Reworking a nanobody against a Rhizobium Dps protein, swap by swap

The target is the starvation-inducible DNA-binding protein from an unclassified Rhizobium (possibly just one domain of it).

Target sequence: MEEVWPEPKRITSGKKSTRLKVVETRNVAAALTGLIADFFALYLKTKNFRWHVSGSHFREYHLLLDEQSAQILAAVEPMAARVRKLGATTLRSVGHVARLQRLLDNDQHYLEPRQMIAELLDDNRQIVDLLREAYELCNDNGDFVSLNLISDFTDDAEGRAWVLLSITQDENDE

Starting nanobody, numbered straight along the chain: QVQLQESGGGLVQAGGSLRLSCAASGSLSENYRMGWYRQAPGKQREFVAISIGNYTSIAGSVKGRFTISRDNAKNTVYLQMNSLEPEDTAVYYCNVRQWLERYWGQGTQVTVSA

Structure prediction before any mutation:
Amino acid sequence: MEEVWPEPKRITSGKKSTRLKVVETRNVAAALTGLIADFFALYLKTKNFRWHVSGSHFREYHLLLDEQSAQILAAVEPMAARVRKLGATTLRSVGHVARLQRLLDNDQHYLEPRQMIAELLDDNRQIVDLLREAYELCNDNGDFVSLNLISDFTDDAEGRAWVLLSITQDENDE
Amino acid sequence: QVQLQESGGGLVQAGGSLRLSCAASGSLSENYRMGWYRQAPGKQREFVAISIGNYTSIAGSVKGRFTISRDNAKNTVYLQMNSLEPEDTAVYYCNVRQWLERYWGQGTQVTVSA
Repeated sequence: MEEVWPEPKRITSGKKSTRLKVVETRNVAAALTGLIADFFALYLKTKNFRWHVSGSHFREYHLLLDEQSAQILAAVEPMAARVRKLGATTLRSVGHVARLQRLLDNDQHYLEPRQMIAELLDDNRQIVDLLREAYELCNDNGDFVSLNLISDFTDDAEGRAWVLLSITQDENDE
Repeated sequence: QVQLQESGGGLVQAGGSLRLSCAASGSLSENYRMGWYRQAPGKQREFVAISIGNYTSIAGSVKGRFTISRDNAKNTVYLQMNSLEPEDTAVYYCNVRQWLERYWGQGTQVTVSA
């Protein structure tokens, strides 16, 4: 029989304490940590665009990007907590985020609101793709708790992309 | 300061393979990240693959066809691209990140003909 933890007083997951289980848990934790980095990067970019959007749709975009940035940030704590529950550590600094993020920053001085929306659409689609990669990893490792989190965040990201896509289609169909 | 040297691009027929390489030199930190991005004409630069430590991640659109590998002794990252499709046509950029620093290669053109 496996031993998950050497006599813990805390709530245990019931997971086996085999060497294989430890390696599989760290793979999932690493994937979640990479997602946290991407979510921080997307959060900041969404805030950047919120702070700098202008024009005739200012109020609508300002509020939308506030809502989307809040949803993105809200996913960070559950993922970080999950990494800790798996027995691993996670991000510690801005520099760590910068090394792990896969999404690209955008420091351009000026972007048209249409460009901002299009970039966020692409970024949210990339986030969906990255979440799907992590989903397959969790599934392969039998980590259904992490899988459930990823499923919820995937639905959220698809929702964000759907709203952004709808805006680009209305502007193009004028 | 970090310098990146990319190689391995070119013209290939659909279904073919290419192997890109990128050698990093200069002031590298112990835990730098290497990766690949690509940019097709008229599109934004997008993530392809990264390698940091023992962790790798590959974009879903190329999973199963592309593989990233790394030779730490040579500070070199490779992108093996199999089953290439015309949609893979792009300039492929090597990227290194360490702390808040980011470095890009000049890019290497990959063109996949039908």

Every structure and binding outcome below was computed; nothing was measured in a lab.

1. The first mutant was R33M/S57D/W99G. In the starting nanobody, the parent here, Arg33 (CDR1) hydrogen-bonded to the backbone of target Gln101. Ser57 (CDR2) hydrogen-bonded to target Arg102 and Glu133 and packed against that arginine, while Trp99 (CDR3) only grazed target Gly95, Ala98 and Arg99. With R33M/S57D/W99G, the binder was expected to bind much less tightly, so the parent stayed. The model gave no reliable docking, so there are no new contacts to read. One likely problem is that S57D put a negative charge beside target Glu133.

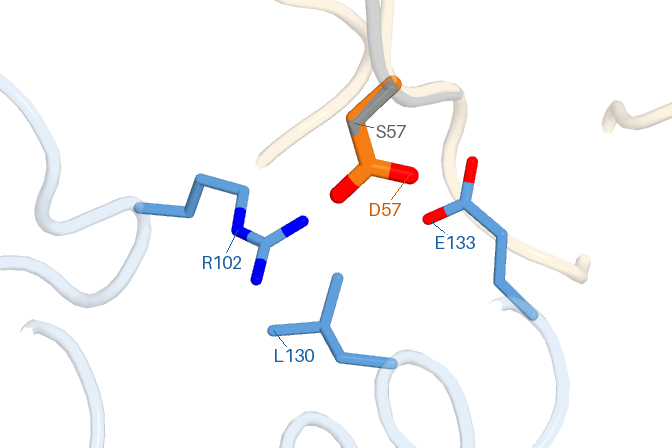
Close-up of S57D laid onto the parent's pose, with the old side chain gray, the new one orange and target Arg102, Leu130 and Glu133 blue. Each close-up shows one of several predicted models, with close polar atoms joined by dashes; the text follows the consensus of the predictions, so the two can differ.

2. Next came G53E/W99G. Gly53 (CDR2) had no lasting contact with the target, and Trp99 was the same lightly touching CDR3 residue as before. The effect of G53E/W99G on predicted binding was listed as favorable, and both swaps were carried into the new parent. The contacts don't explain it: Glu53 found no steady partner, and Gly99 still only skimmed target Gly95, Ala98 and Arg99. Nor can the gain be assigned to either swap.

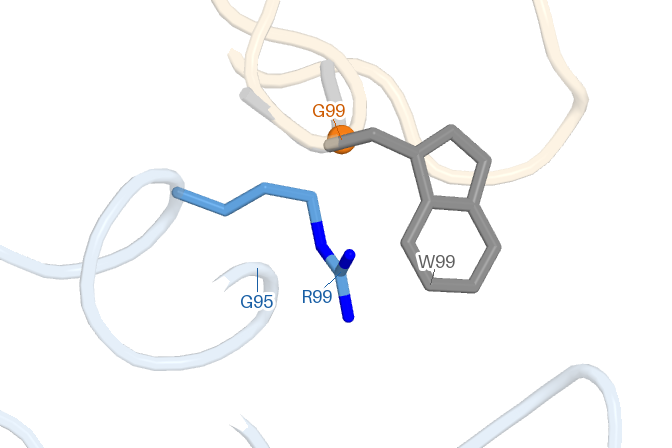
Close-up of W99G near target Gly95 and Arg99.

3. The Y55N/R97L mutant changed one residue in CDR2 and one in CDR3. Tyr55 packed on target Ala30 and Ala31; Arg97 hydrogen-bonded to the backbone of target Ala98 and packed on Gln101. The Y55N/R97L variant showed reduced predicted binding to the target, so neither swap was kept. Asn55 held nothing steadily, and Leu97 packed on target Arg99 without the hydrogen bond. Binder Arg102 also lost its salt bridge with target Asp105. Probably a greasy leucine was a poor stand-in for a side chain that had been hydrogen bonding, though Y55N may share the blame.

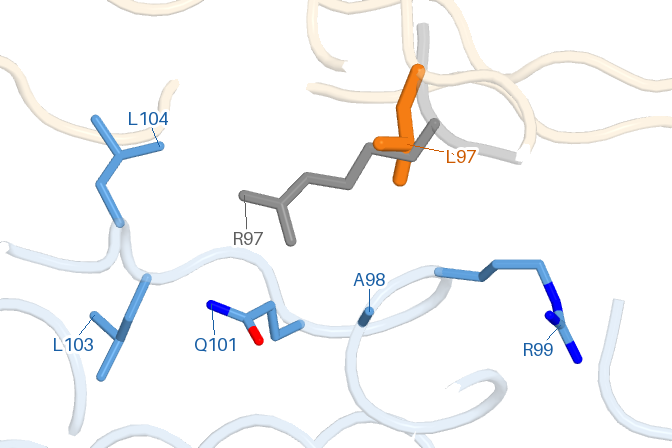
Close-up of R97L with target Ala98, Arg99, Gln101, Leu103 and Leu104.

4. R33S/E53K/I58L followed. In the parent, Arg33 hydrogen-bonded to the backbone of target Arg99 and Gln101, Glu53 had no firm contact, and Ile58 (CDR2) used its own backbone to hydrogen-bond to target Glu133. Modeling suggested that, upon R33S/E53K/I58L, the binder lost a great deal of affinity for the target, and the parent stood. The mutant's docked position was too uncertain to interpret, so the contacts can't say which swap did the harm.

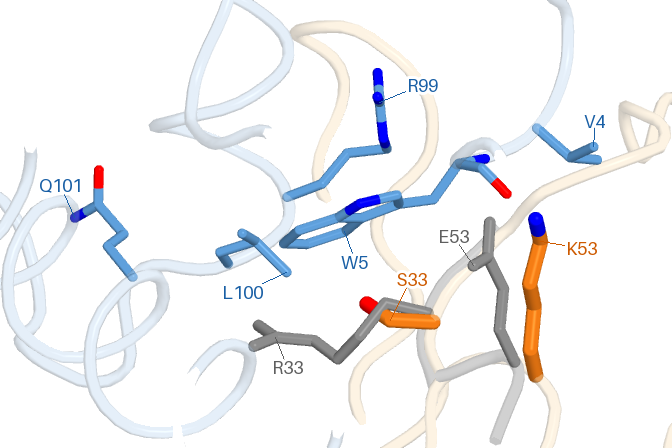
Close-up of R33S and E53K laid onto the parent's pose, with target Val4, Trp5, Arg99, Leu100 and Gln101.

5. I58V/R97N revisited two positions. Ile58 still made its backbone hydrogen bond to target Glu133, and Arg97 still bonded to the backbone of target Ala98 and packed on Gln101. Relative to the parent, predicted binding improved, and both swaps were carried forward. Val58 kept the backbone bond. Asn97 hydrogen-bonded to the backbone of target Ala98 and Arg99 and packed on Arg99. A plausible reason is that asparagine stays polar while removing a positive charge from beside target Arg99, but I58V was never separated out.

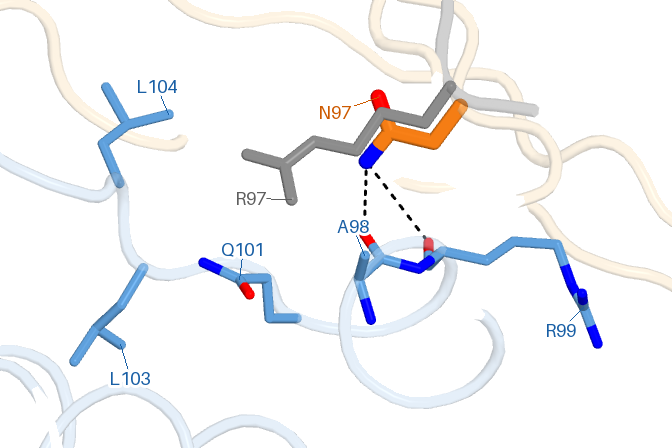
Close-up of R97N with target Ala98, Arg99, Gln101, Leu103 and Leu104.

6. N54E/N97K was tried on that new parent. Asn54 (CDR2) lightly touched target Asn27, while Asn97 made the contacts just described. The effect of N54E/N97K on predicted binding was strongly negative, and the parent was kept. Glu54 touched nothing steadily. Lys97 kept the bond to the backbone of Ala98 and the packing on Arg99, losing only the bond to Arg99's backbone. Placing lysine's positive charge near target Arg99 may have hurt, but the contact changes look too small for so large a drop.

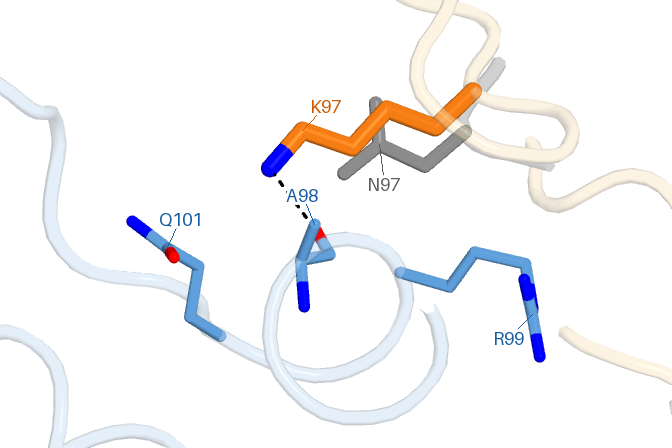
Close-up of N97K with target Ala98, Arg99 and Gln101.

7. I52V/N54E/Y55L altered three CDR2 residues. Ile52 and Asn54 had only light contact with target Leu100 and Asn27 respectively; Tyr55 packed on Ala30 and Ala31 and hydrogen-bonded to Arg102. With I52V/N54E/Y55L, the binder was expected to bind more tightly, and all three swaps entered the new parent. Val52 packed on target Arg99 and Leu100, Glu54 formed a salt bridge with Arg26, and the unchanged Glu53 now hydrogen-bonded to His96. Leu55 made looser contact than the tyrosine had. The opposite charges of Glu54 and Arg26 probably helped, though the swaps came as a set.

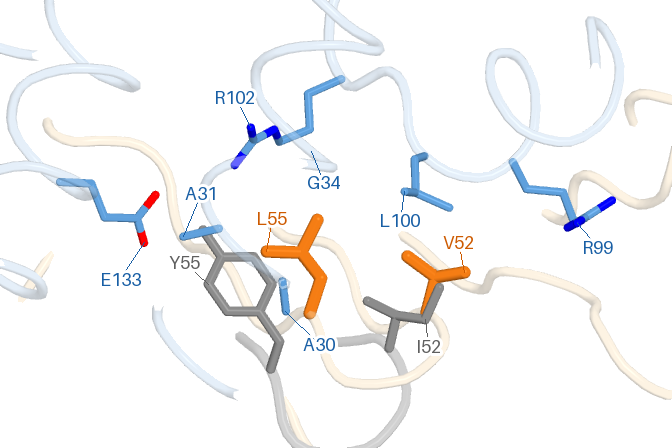
Close-up of I52V and Y55L with target Ala30, Ala31, Gly34, Arg99, Leu100, Arg102 and Glu133.

8. Y32E/E54Y paired CDR1 with CDR2. Tyr32 only brushed target Arg99, whereas Glu54 held the salt bridge to Arg26. The effect of Y32E/E54Y on predicted binding was listed as strongly unfavorable, and the parent stayed. Tyr54 still packed on and hydrogen-bonded to Arg26, but tyrosine has no negative charge to offer it, a likely part of the loss. Glu32 gained nothing firm, and Glu53 lost its hydrogen bond to target His96.

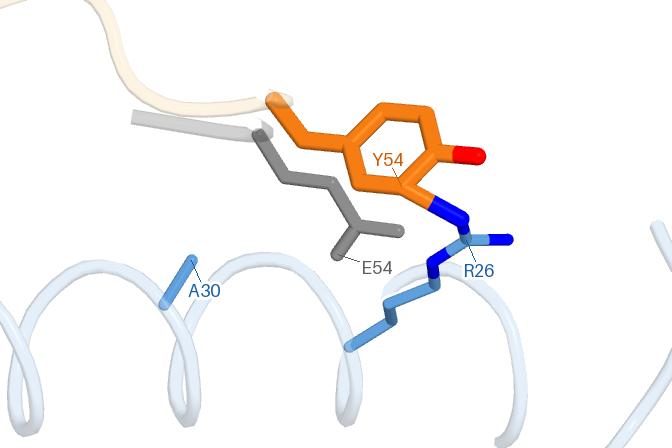
Close-up of E54Y with target Arg26 and Ala30.

9. E53Y/L55S/V58K came next, all in CDR2. Glu53 hydrogen-bonded to and packed on target His96, Leu55 sat loosely near Ala30, Ala31, Gly34 and Arg102, and Val58 made the backbone bond to Glu133. The E53Y/L55S/V58K variant showed much reduced predicted binding to the target, and the parent stayed. Tyr53 had no steady partner and Ser55 only grazed Asn27, though Lys58 kept the backbone bond. Losing the Glu53 contact with His96 probably mattered, but three swaps came at once.

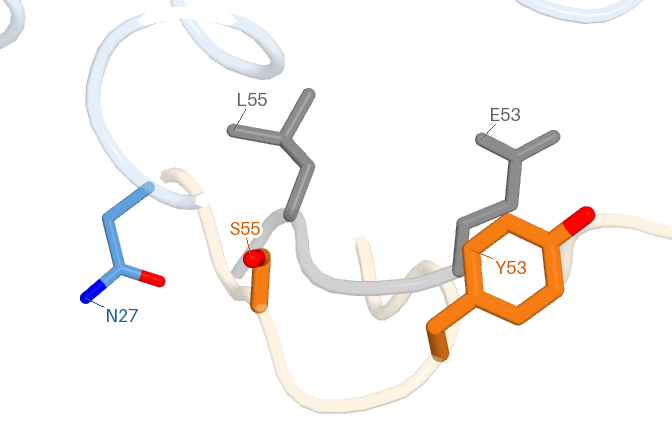
Close-up of E53Y and L55S, the old binder laid onto the new pose, with target Asn27.

10. I50T/S57R/N97S touched CDR2 twice and CDR3 once. Ile50 packed on target Leu100 and Arg102, Ser57 hydrogen-bonded to Arg102 and Glu133, and Asn97 bonded to the backbone of Ala98. Modeling suggested that, upon I50T/S57R/N97S, the binder lost much of its affinity for the target; the parent held. No trustworthy docking emerged. S57R probably set two positive charges against each other at target Arg102, but the other swaps could also have contributed.

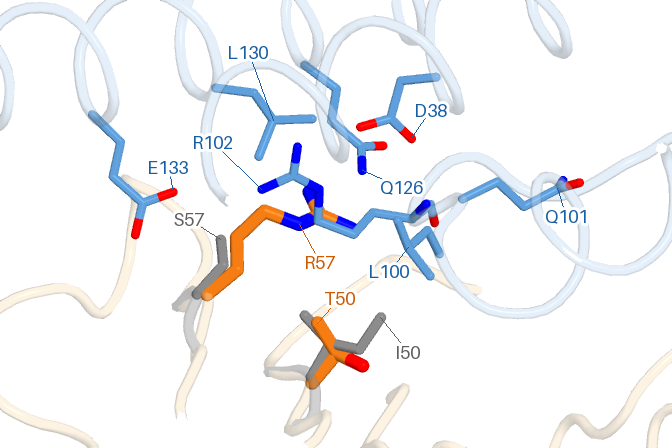
Close-up of I50T and S57R laid onto the parent's pose, with target Asp38, Leu100, Gln101, Arg102, Gln126, Leu130 and Glu133.

11. R33S/N97K brought back two earlier swaps. Arg33 hydrogen-bonded to the backbone of target Arg99 and Gln101 and packed on Arg99; Asn97 bonded to the backbone of Ala98. Relative to the parent, predicted binding persisted about unchanged, so the parent was retained. Ser33 kept only the bond to Arg99's backbone, while Lys97 packed on Arg99 and bonded to the backbone of Gln101. Perhaps the new lysine bond made up for the one lost at position 33.

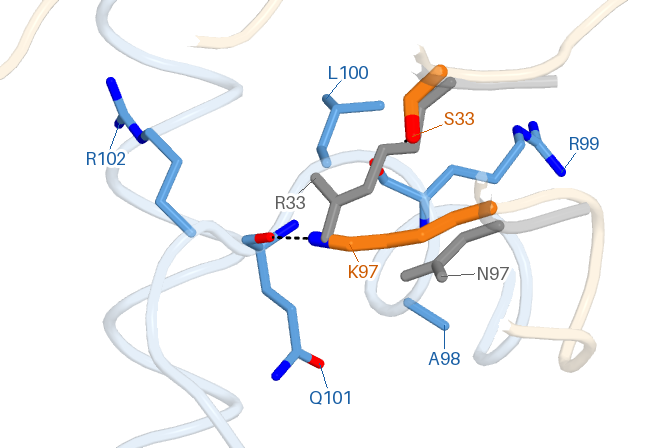
Close-up of R33S and N97K with target Ala98, Arg99, Leu100, Gln101 and Arg102.

12. E53N/G99N followed. Glu53 was engaged with target His96, and Gly99 lay lightly against Gly95, Ala98 and Arg99. The effect of E53N/G99N on predicted binding was strongly negative, so the parent remained. Neither asparagine made a steady contact, and Ser57 lost its packing on target Arg102. The shorter, uncharged Asn53 probably could not replace glutamate at His96, but G99N may have contributed.

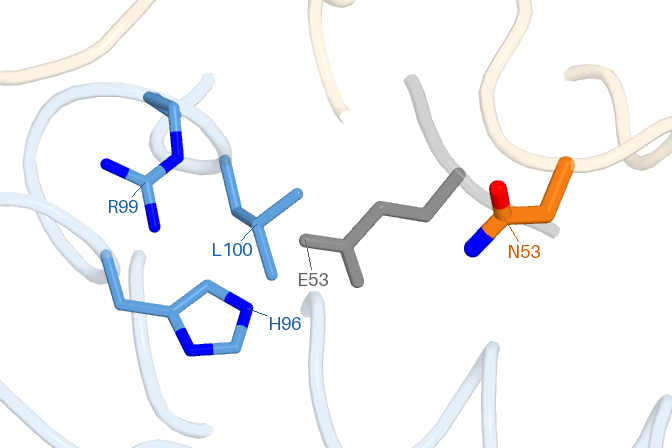
Close-up of E53N with target His96, Arg99 and Leu100.

13. R33L/G99R changed CDR1 and CDR3. The parent's Arg33 still made its two bonds to the target backbone, and Gly99 its light contacts. With R33L/G99R, the binder was expected to bind much less tightly, and the parent stayed. The docking could not be trusted, so contacts offer no explanation. Leucine cannot hydrogen-bond through its side chain, and G99R brought a large positive charge close to target Arg99; either could be to blame.

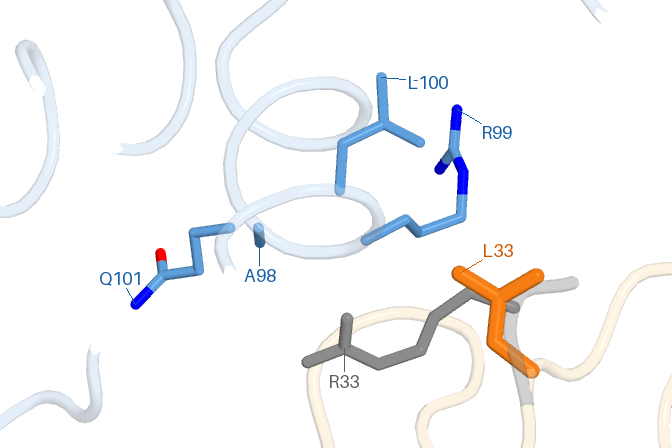
Close-up of R33L with target Ala98, Arg99, Leu100 and Gln101.

14. E53K/L55F returned to CDR2, where Glu53 held target His96 and Leu55 had its loose contacts. The effect of E53K/L55F on predicted binding was listed as unfavorable, and the parent was kept. Phe55 packed on target Ala30, Gly34 and Arg102, more firmly than leucine had, but Lys53 held nothing. The likely lesson is that extra aromatic packing did not make up for losing Glu53.

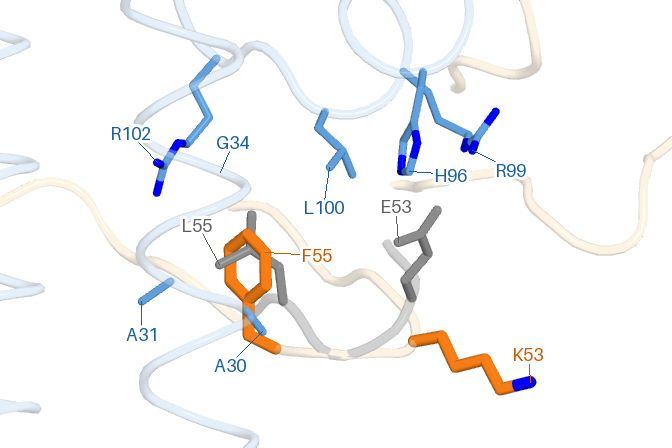
Close-up of E53K and L55F with target Ala30, Ala31, Gly34, His96, Arg99, Leu100 and Arg102.

15. N31D/R33S stayed within CDR1. Asn31 packed on target Arg99 and bonded to it through its own backbone; Arg33 contacted Arg99 and Gln101 as before. The N31D/R33S variant showed about unchanged predicted binding to the target, so the parent was left in place. Asp31 kept the packing but not the backbone bond, and Ser33 kept the bond to Arg99's backbone. Binder Arg102 traded its salt bridge with target Asp105 for a bond to Ala98's backbone. Aspartate's negative charge beside Arg99 may have offset some of the losses.

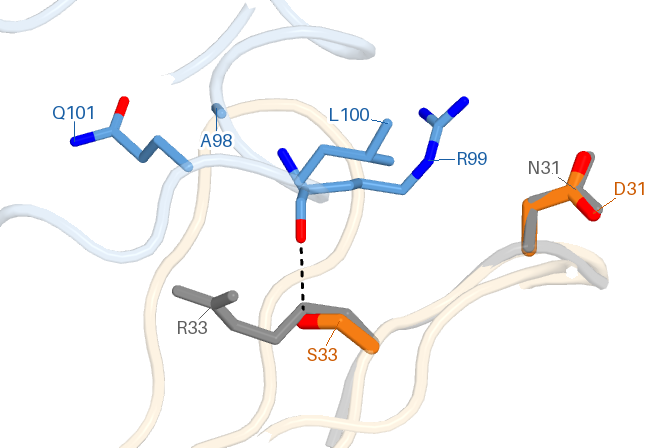
Close-up of N31D and R33S with target Ala98, Arg99, Leu100 and Gln101.

16. I50Q/R102Y combined CDR2 with CDR3. Ile50 packed on target Leu100 and Arg102, and binder Arg102 formed a salt bridge with Asp105. Modeling suggested that, upon I50Q/R102Y, the binder lost much of its affinity for the target, and the parent survived. Gln50 packed only on target Arg102, and Tyr102 made just passing contacts. Polar glutamine was probably a poorer match for Leu100, though the lost salt bridge may also have counted.

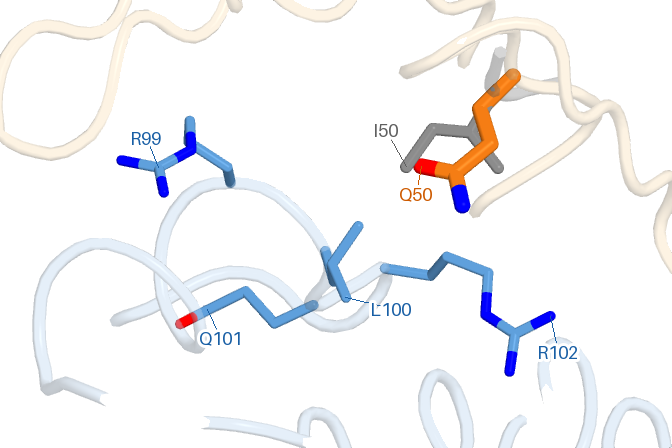
Close-up of I50Q with target Arg99, Leu100, Gln101 and Arg102.

The best design overall was the mutant from paragraph 7, predicted to bind far better than the starting nanobody. It carries I52V, G53E, N54E, Y55L, I58V, R97N and W99G.

Final sequence: QVQLQESGGGLVQAGGSLRLSCAASGSLSENYRMGWYRQAPGKQREFVAISVEELTSVAGSVKGRFTISRDNAKNTVYLQMNSLEPEDTAVYYCNVNQGLERYWGQGTQVTVSA

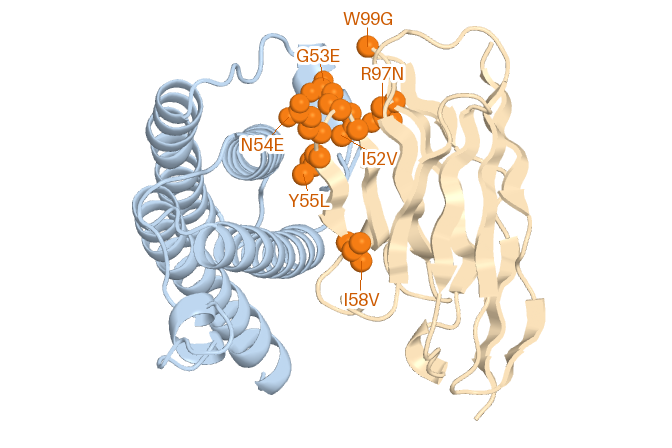
The whole final complex, with the target pale blue, the binder pale orange and the side chains that differ from the start shown as orange spheres.

So what does this target want from a binder? The predictions favor a CDR2 that mixes acidic and greasy side chains. Glutamate at 53 suits target His96, and every mutant that replaced it scored worse, always alongside other swaps. Glutamate at 54 pairs with target Arg26, although N54E also appeared in one poor mutant. Keep isoleucine at 50 and valine at 52 against target Leu100; polar replacements at 50 appeared only in much weaker mutants. Keep the small, neutral serine at 57, between target Arg102 and Glu133, since both charged versions came in failed sets. At 55, leucine is the best seen, but its contacts are loose.

In CDR3, a polar side chain at 97 that reaches the target's backbone looks useful. Asparagine served best, leucine came with a loss, and lysine's results depended on its companions. Glycine at 99 is the safer choice, and an added arginine there is risky beside target Arg99. Arginine at 102 can pair with target Asp105, but one mutant lost that bridge at no predicted cost. In CDR1, position 33 tolerated serine in two of its three mutants, while the greasy replacements appeared only in failures. Most swaps traveled in groups, so treat these as leanings, not rules.